# Fitting a minibinder to an ArsC family reductase

How do you grip a few greasy side chains surrounded by charges? At this site on an ArsC family reductase from Pseudomonadota, leucines lie among glutamates, arginines and neutral polar groups. A binder has to cover the hydrocarbon while leaving its polar neighbours either water or a suitable partner.

The target: MHILYGIKNCDAVKKARQWLNQNGIAYRFHDYRTDGLTLEQLSRLEAGLGWNAMLNRNSASWRQLDCEQQTGLTQEKALRLMLNTPTLIKRPLLDTGSKLILGFKADTYKAEL

The starting binder, 88 residues long: SSEELRRRMEEIYRDYRRDVLRMAREGRPPEEILARKEEFYRRLDEFWKVVKKRKDKRAVDYIFARMLALVREGRKIAEAARARLAAQ

In silico complex, binder last:
């Protein structure tokens, strides 16, 4: 079972869902805001992708962090930031059961799925 | 009460580890080990929701770091137990 993580109204997430539906790929959608995110879920995603790749430094949530929160990042500090504020996580994020795909590009999905 | 929270966290992990090791010794279905692991994670999540609201930031920081380590150790223990059962 594929799991697509993200935020329901994000354009990239909508495109990913449309692509998966059009290609007959079964998946469950996990909305960071409405469904939440546990430490286990976050830790598992981070183990596969790396915290640095996961952080959306172009997000409004990132810009709202103070200087001390933005600097001296470690795995632990980044995980805690993302756990407290899941909108800091890049989206969409597709878990196929065997691999994790960050972001949406149709060519990537076609090649990997 | 920070000390009490730390003890509760370690007990949650200790009980989980004990159960998984017992299940492996008894040759239980791997699915039961997975179910026990999910219960452990659920209890850690519930515990964190209580801890994160505490004003003692140093204690909260310590507990978070420890919980992250326990999530990782808990995954490894379940994986090892399931691998041992599959090798039989």
């Amino acid at each position: 079972m594929h799991i697509l993580y993200g935020i329901k109204n994000c354009d990239a997430v909508k495109k990913a869902r449309q692509w998966l539906n059009q290609n007959g790929i079964a998946y469950r959608f996990h909305d960071y805001r409405t469904d939440g995110l546990t430490l286990e879920q976050l830790s598992r995603l981070e183990a596969g992708l790396g915290w640095n790749a996961m952080l959306n430094r172009n997000s409004a949530s990132w810009r709202q962090l103070d200087c001390e929160q933005q600097t001296g990042l470690t795995q632990e500090k980044a995980l805690r930031l993302m756990l407290n504020t899941p909108t800091l996580i890049k989206r969409p994020l597709l878990d196929t059961g065997s691999k994790l795909i960050l972001g949406f590009k149709a060519d990537t999905y076609k090649a990997e799925l | 009460s920070s000390e009490e929270l730390r003890r509760r966290m370690e007990e949650i992990y200790r009980d989980y580890r004990r159960d998984v090791l017992r299940m492996a010794r008894e040759g239980r279905p791997p699915e039961e080990i997975l179910a026990r692991k999910e219960e452990f994670y659920r209890r850690l999540d519930e515990f964190w929701k209580v801890v994160k609201k505490r004003k003692d930031k140093r204690a909260v920081d310590y507990i978070f770091a420890r919980m992250l380590a326990l999530v990782r150790e808990g995954r490894k223990i379940a994986e090892a137990a399931r691998a041992r059962l599959a090798a039989q």

The site is mostly helical, with target L39, L79 and L83 supplying the hydrophobic surface. The binder meets it with helices 2 and 3. All structures and binding effects here come from computer prediction, with no laboratory measurement behind them.

Each design changes the running best, initially the starting binder, and only improvements are carried forward. Residues belong to the binder unless marked as the target's.

## D45→G and L68→M

D45 on helix 2 rests against target T38, and L68 on helix 3 against target L79.

Q: In predicted binding, is this design an improvement or a regression?

A: A regression. M68 still meets target L79, but G45 only grazes target L39, and F64 and V71 lose their hold on that leucine. Glycine may loosen the helix, though either change could be responsible.

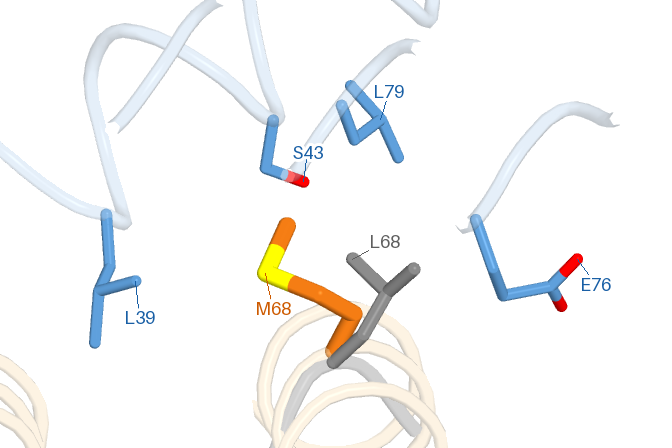
L68→M, with the old side chain gray, the new one orange, and target L39, S43, E76 and L79 blue. Only one of the repeated predictions is pictured each time, with dashes for its possible hydrogen bonds; the discussion ignores those that don't recur across predictions.

## M67→R, L68→P and R75→M

On helix 3, M67 touches target L39 and L68 touches target L79. R75 has no steady partner.

Q: Would these changes leave the binder binding any differently?

A: Yes, far more weakly in the prediction, which cannot place it reliably. Proline probably disrupts the helix, and arginine may be a poor neighbour for the target's leucine.

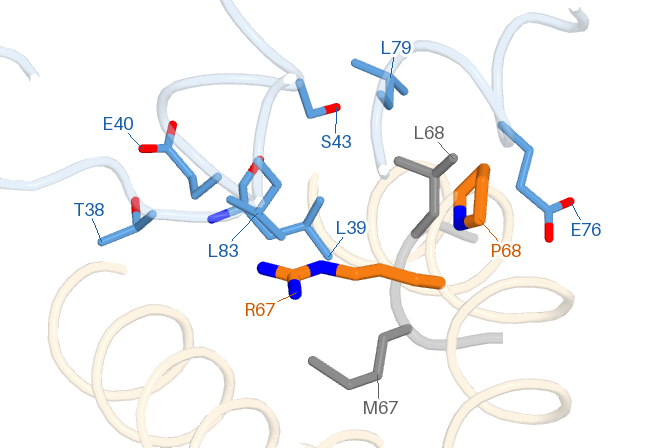
L68→P and M67→R, overlaid on the earlier pose, near target L39 and L79.

## D45→L and F64→Y

D45 contacts target T38, while F64 on helix 3 nestles among target L39, E76, L79 and R80.

Q: Does this design lose or gain affinity?

A: It loses a great deal of predicted affinity, and no convincing complex emerges. Burying tyrosine's hydroxyl among leucines could be costly, although losing D45 may also matter.

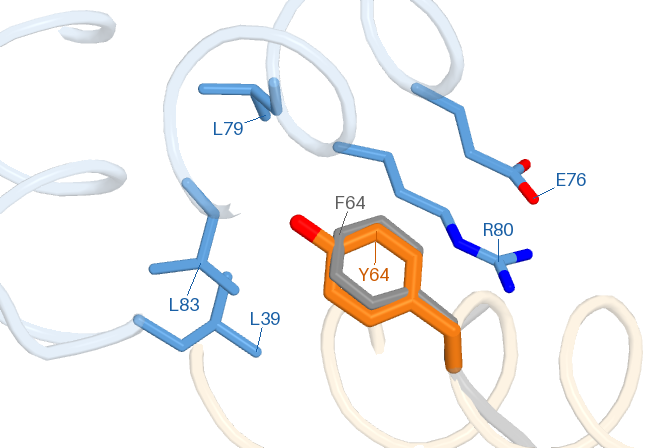
F64→Y, overlaid on the earlier pose, among target L39, E76, L79, R80 and L83.

## M67→Y and L68→S

M67 and L68 lean on target L39 and L79, respectively.

Q: What do these changes do to affinity?

A: Nothing meaningful; predicted affinity holds steady, and the running best stays. Y67 still covers target L39. Both S68 and F64 are out of contact with target L79, and R72 loses its hydrogen bond to target Q75. Either L68 is dispensable or the larger tyrosine compensates.

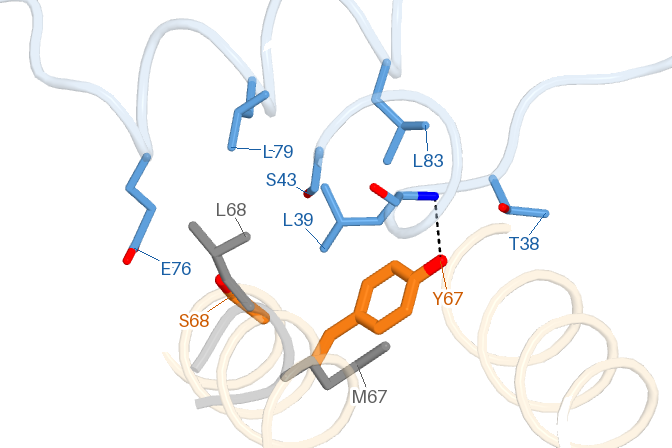
L68→S and M67→Y beside target L39 and L79.

## D45→V, R72→L and R75→M

D45 touches target T38. On helix 3, R72 hydrogen-bonds to target Q75, while R75 lacks a lasting contact.

Q: Is the result an improvement or a regression?

A: A large predicted regression, with no dependable binding arrangement. Three charged side chains become hydrophobic, which may suit the site's polar rim poorly.

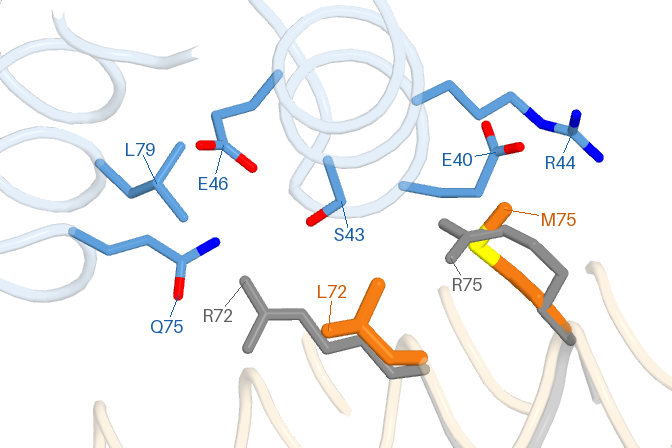
R72→L and R75→M with target E40, S43 and Q75.

## R43→E, D45→E and A65→E

R43 on helix 2 makes no steady contact, D45 meets target T38, and A65 on helix 3 just brushes target E76.

Q: Would three glutamates make any difference to binding?

A: Yes, modelled binding is weaker. E43 remains unengaged and E45 keeps target T38, but E65 presses against target E76. Repulsion between those negative charges is a plausible cause.

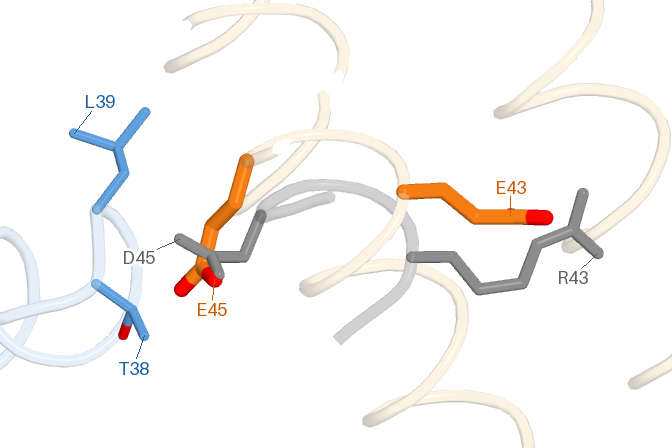
D45→E and R43→E with target T38 and L39.

## D61→S and R72→Q

On helix 3, D61 forms a salt bridge with target R80, and R72 a hydrogen bond with target Q75.

Q: Is affinity lost or gained with neutral side chains here?

A: Predicted affinity is gained, by a wide margin, and both changes enter the running best. S61 hydrogen-bonds to target E76, and Q72 to target S43. Elsewhere, D45 gains a hydrogen bond to the backbone of target L39, and F64 reaches target L83. The smaller, uncharged pair may let the helices settle more snugly, outweighing the lost salt bridge.

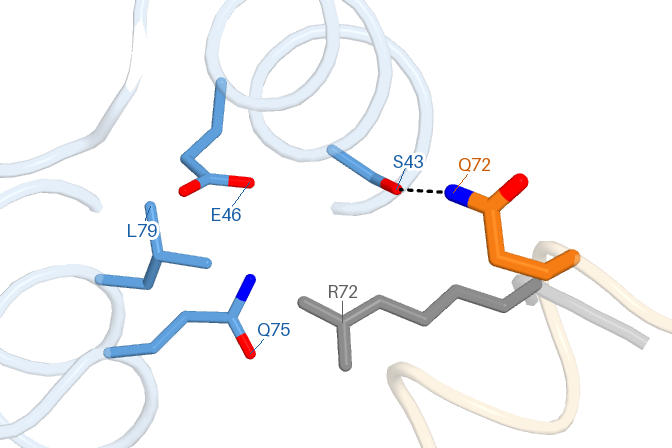
R72→Q near target S43, E46, Q75 and L79.

## D45→Y and L68→F

D45 now touches target T38 and bonds to the target's L39 backbone. L68 sits against target L79.

Q: What do two aromatic rings do to affinity?

A: They lower it in the model. Y45 spreads over target G36, L37 and T38, and F68 over target Q75, E76 and L79. However, the backbone bond disappears, as does the bond from S61 to target E76. Broader contact apparently fails to repay those losses.

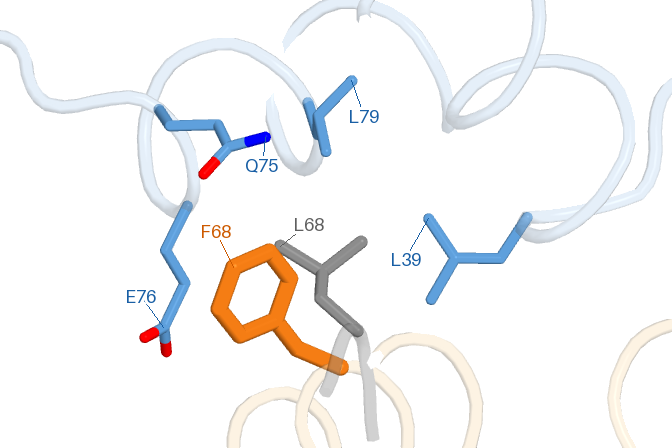
L68→F among target L39, Q75, E76 and L79.

## L44→F and S61→H

L44 on helix 2 skims target L39, and S61 bonds to target E76.

Q: Does this pair improve on the running best or fall behind?

A: It falls behind in predicted binding. F44 finds no steady partner. H61 bonds to target R80 instead, and W48 loses contact with that arginine. Histidine may be too bulky to preserve the arrangement serine allows.

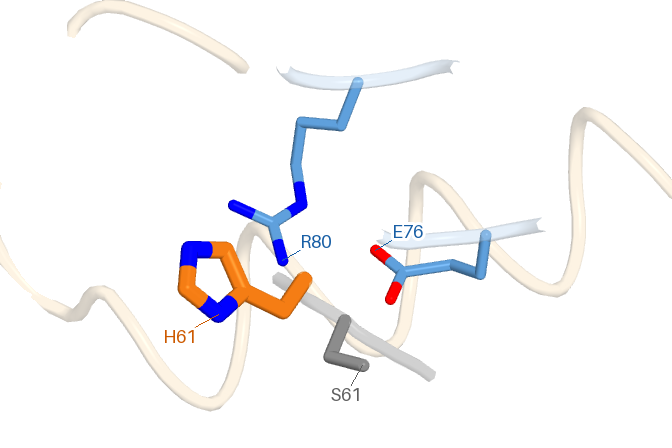
S61→H with target E76 and R80.

## R18→K and W48→Y

R18 on helix 1 has no stable target contact. W48 on helix 2 lies against target R80 and L83.

Q: Would this design bind any differently?

A: Yes, it is predicted to bind more strongly, and both changes are kept. Y48 retains target L83 and adds a hydrogen bond to target N84. With K18 still unengaged, that bond is a likely explanation, though the changes are not tested separately.

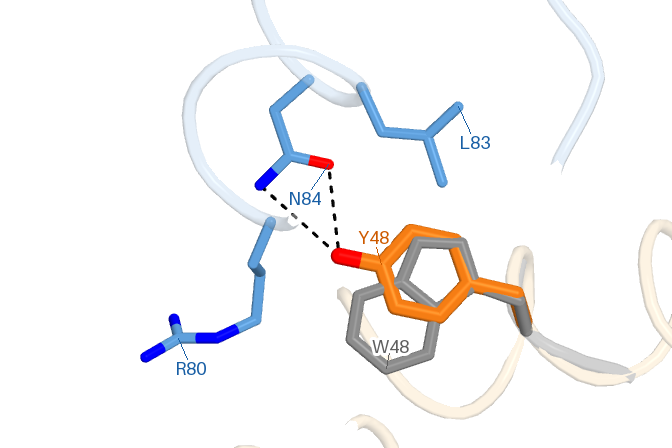
W48→Y beside target R80, L83 and N84.

## Y48→K, F64→D and A65→I

Y48 engages target L83 and N84. F64 contacts target L39, E76, L79, R80 and L83, and A65 meets target E76.

Q: Does the binder gain or lose affinity?

A: It loses heavily in the prediction, and its placement becomes uncertain. Swapping aromatic rings for charges probably strips the target's leucines of their hydrophobic cover.

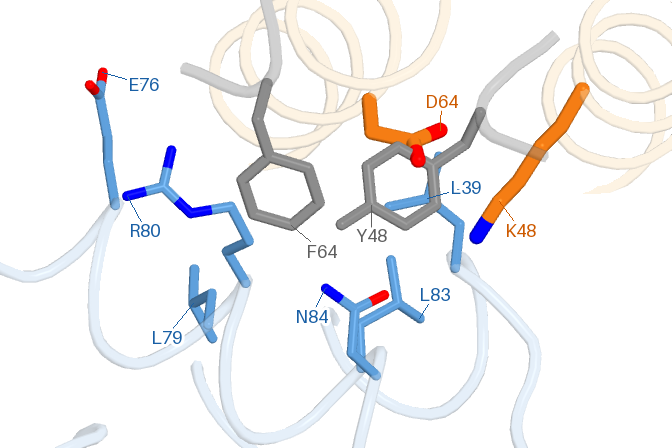
F64→D and Y48→K with target L39, L79, R80, L83 and N84.

## V60→L, M67→F and Q72→I

Along helix 3, V60 grazes target R80, M67 touches target L39, and Q72 bonds to target S43.

Q: What happens to affinity?

A: Computed affinity drops sharply. F67 keeps target L39, but L60 has no steady contact and I72 only brushes target Q75. D45 loses its backbone bond, and Y48 lets go of target L83 and N84. New hydrogen bonds from K52 to target N84 and R75 to target S43 seem unable to offset the disturbance.

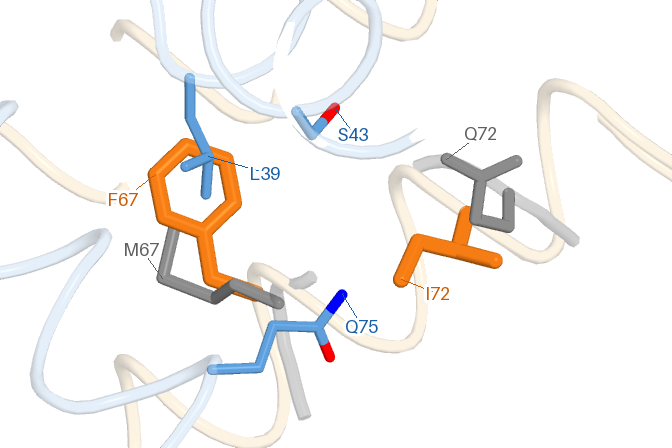
M67→F and Q72→I near target L39, S43 and Q75.

## S61→D and Q72→R

S61 and Q72 hydrogen-bond to target E76 and S43, respectively.

Q: Is restoring the original residues an improvement or a regression?

A: A large regression in predicted binding. D61 regains its salt bridge to target R80 and R72 its bond to target Q75, while A65 leaves target E76. This reversal supports the neutral pair, without showing which member matters more.

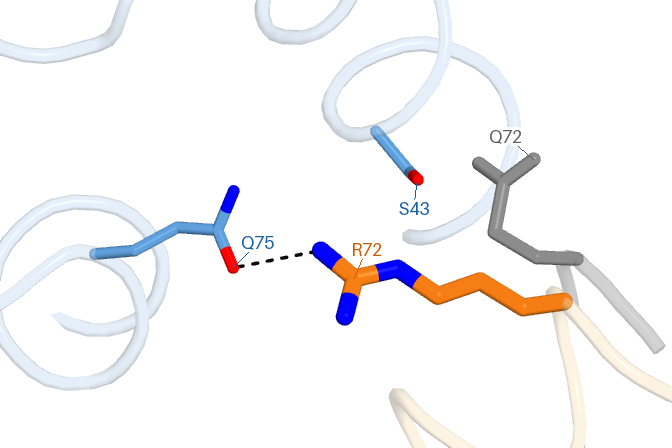
Q72→R with target S43 and Q75.

## Y41→H and S61→E

Y41 on helix 2 rests on target E40, and S61 bonds to target E76.

Q: Would these changes alter binding?

A: Yes, it is expected to weaken. H41 keeps target E40, and salt bridges form from E61 to target R80 and from R75 to target E40. Yet F64 loses target L83, and Q72 its bond to target S43. Pairing with target R80 may draw the binder away from a better fit.

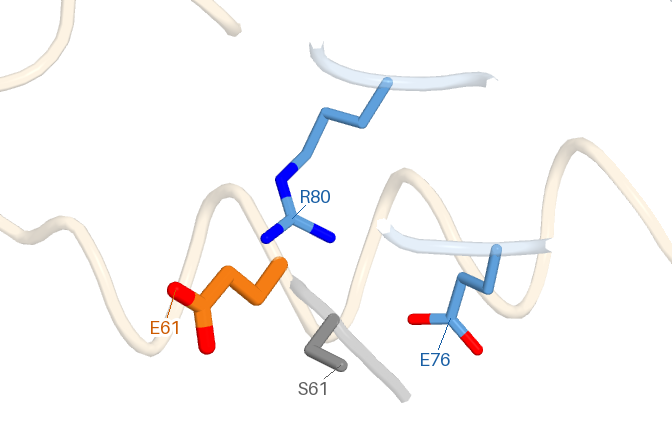
S61→E beside target E76 and R80.

## R28→G, K37→I and R42→K

R28 sits in a loop, and K37 and R42 on helix 2. None steadily touches the target.

Q: Does this design lose or gain affinity?

A: It gains predicted affinity, and all three changes are carried forward. The new residues also lack steady contacts, so direct interactions do not explain the gain. Elsewhere, Y48 settles against target N84, L68 reaches target Q75, and R75 replaces Q72 in bonding to target S43, while A65 leaves target E76. A subtle shift of the helices is possible.

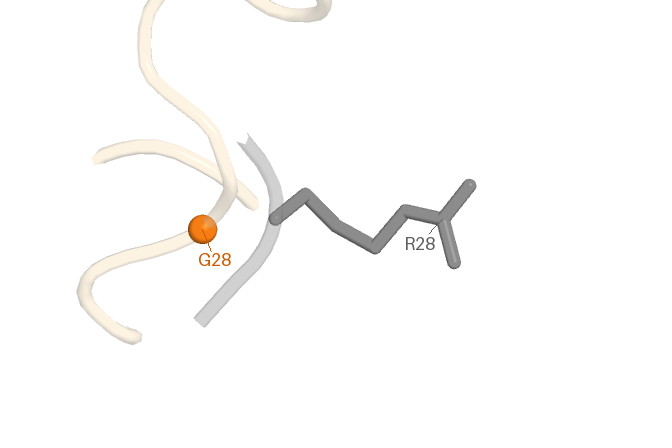
R28→G, with the old binder overlaid on the new pose and no target residue close enough to draw.

## Y48→W and Q72→R

Y48 touches target L83 and bonds to target N84. Q72 now only skims target S43 and Q75.

Q: What do these two reversions do to affinity?

A: They lower predicted affinity. W48 contacts target R80, L83 and N84 and even keeps the hydrogen bond, so that bond alone cannot explain a preference for tyrosine. R72 bonds to target Q75, which L68 no longer touches. Arginine may be interfering with nearby packing.

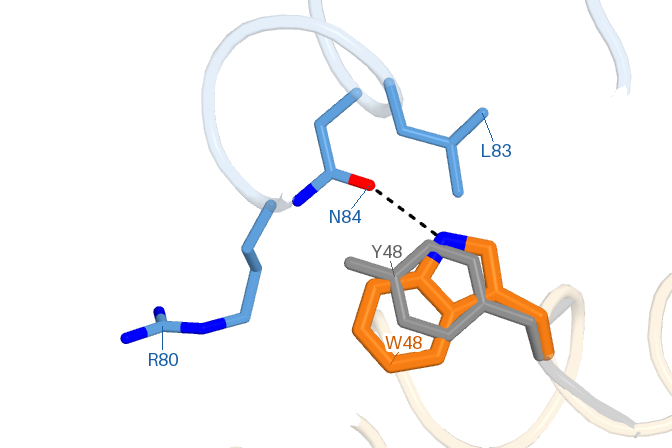
Y48→W with target R80, L83 and N84.

## D45→K and F64→L

D45 holds target T38 and the target's L39 backbone, while F64 spans the target's leucine patch.

Q: Is this a step forward or back for binding?

A: A long step back in the prediction, leaving no reliable complex. Lysine cannot accept a backbone hydrogen bond as aspartate can, and leucine may be too small to replace the ring. Either could contribute.

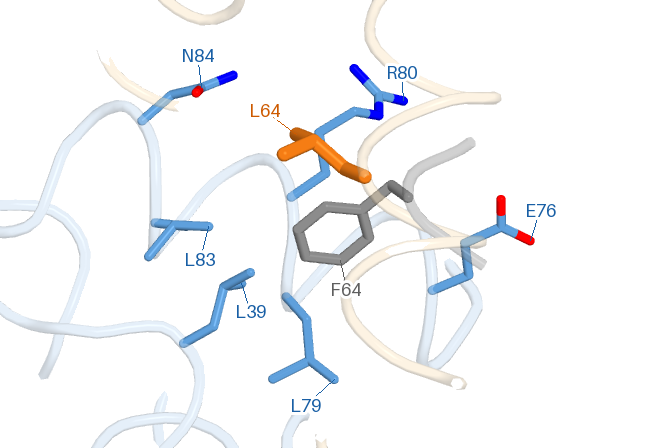
F64→L among target L39, E76, L79, R80 and L83.

## K52→Y and V71→N

K52 on helix 2 lightly brushes target N84. V71 on helix 3 sits against target L39 and E40.

Q: Would the binder hold the target any differently?

A: Yes, far more weakly, by prediction. Y52 meets target N84, and N71 touches target L39 and bonds to target S43. But S61 loses its bond to target E76, and L68 slips off target Q75. A polar amide may cover the target's leucine less well than valine does.

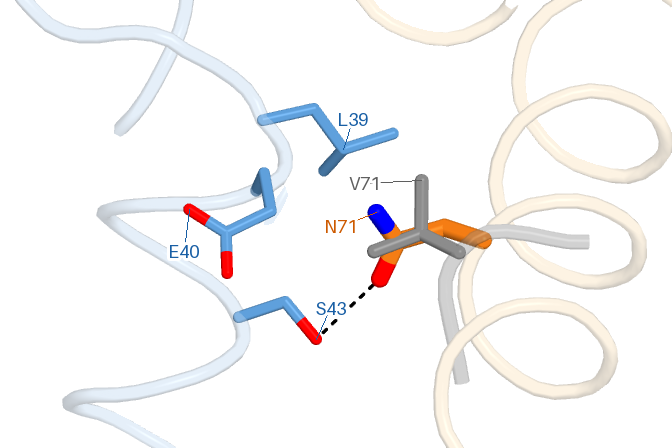
V71→N near target L39, E40 and S43.

## What this target wants from a binder

The overall best design carries R18→K, R28→G, K37→I, R42→K, W48→Y, D61→S and R72→Q. It is predicted to bind far better than the start, with a confidently modelled interface.

Its sequence: SSEELRRRMEEIYRDYRKDVLRMAREGGPPEEILARIEEFYKRLDEFYKVVKKRKDKRAVSYIFARMLALVQEGRKIAEAARARLAAQ

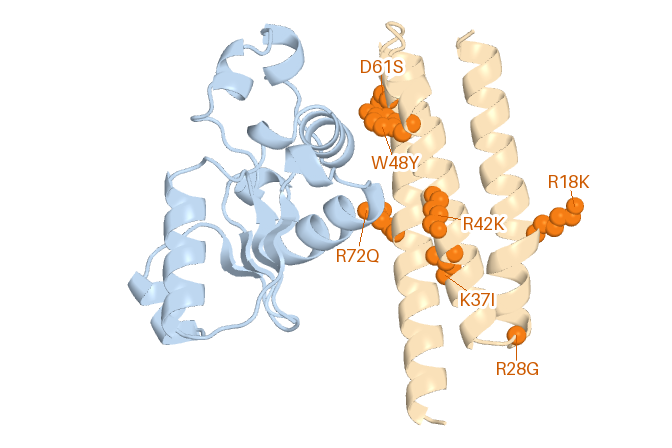
The final complex, with the target pale blue, the binder pale orange, and side chains that differ from the start as orange spheres.

The predictions favor a hydrophobic centre on helix 3. F64 spans target L39, L79 and L83, supported by V71 on target L39 and by the seemingly more replaceable L68 on target L79. Helix 2 adds aromatic rings at the edges, with Y41 against target E40 and Y48 against target L83 and N84.

Around that centre, they favor well-placed polar groups: a short acceptor, D45, for the target's L39 backbone, and a small hydroxyl, S61, for target E76, together with neutral glutamine at 72. Longer basic side chains complete the rim, R75 bonding to target S43 and K57 forming a salt bridge with target E68.

The predictions discourage replacing D45 or F64, putting proline in helix 3, making position 71 polar, or placing an acid beside target E76. Because every design combines changes, these preferences remain inferences. An extra salt bridge or a bigger ring is best judged by what happens to the whole modelled interface.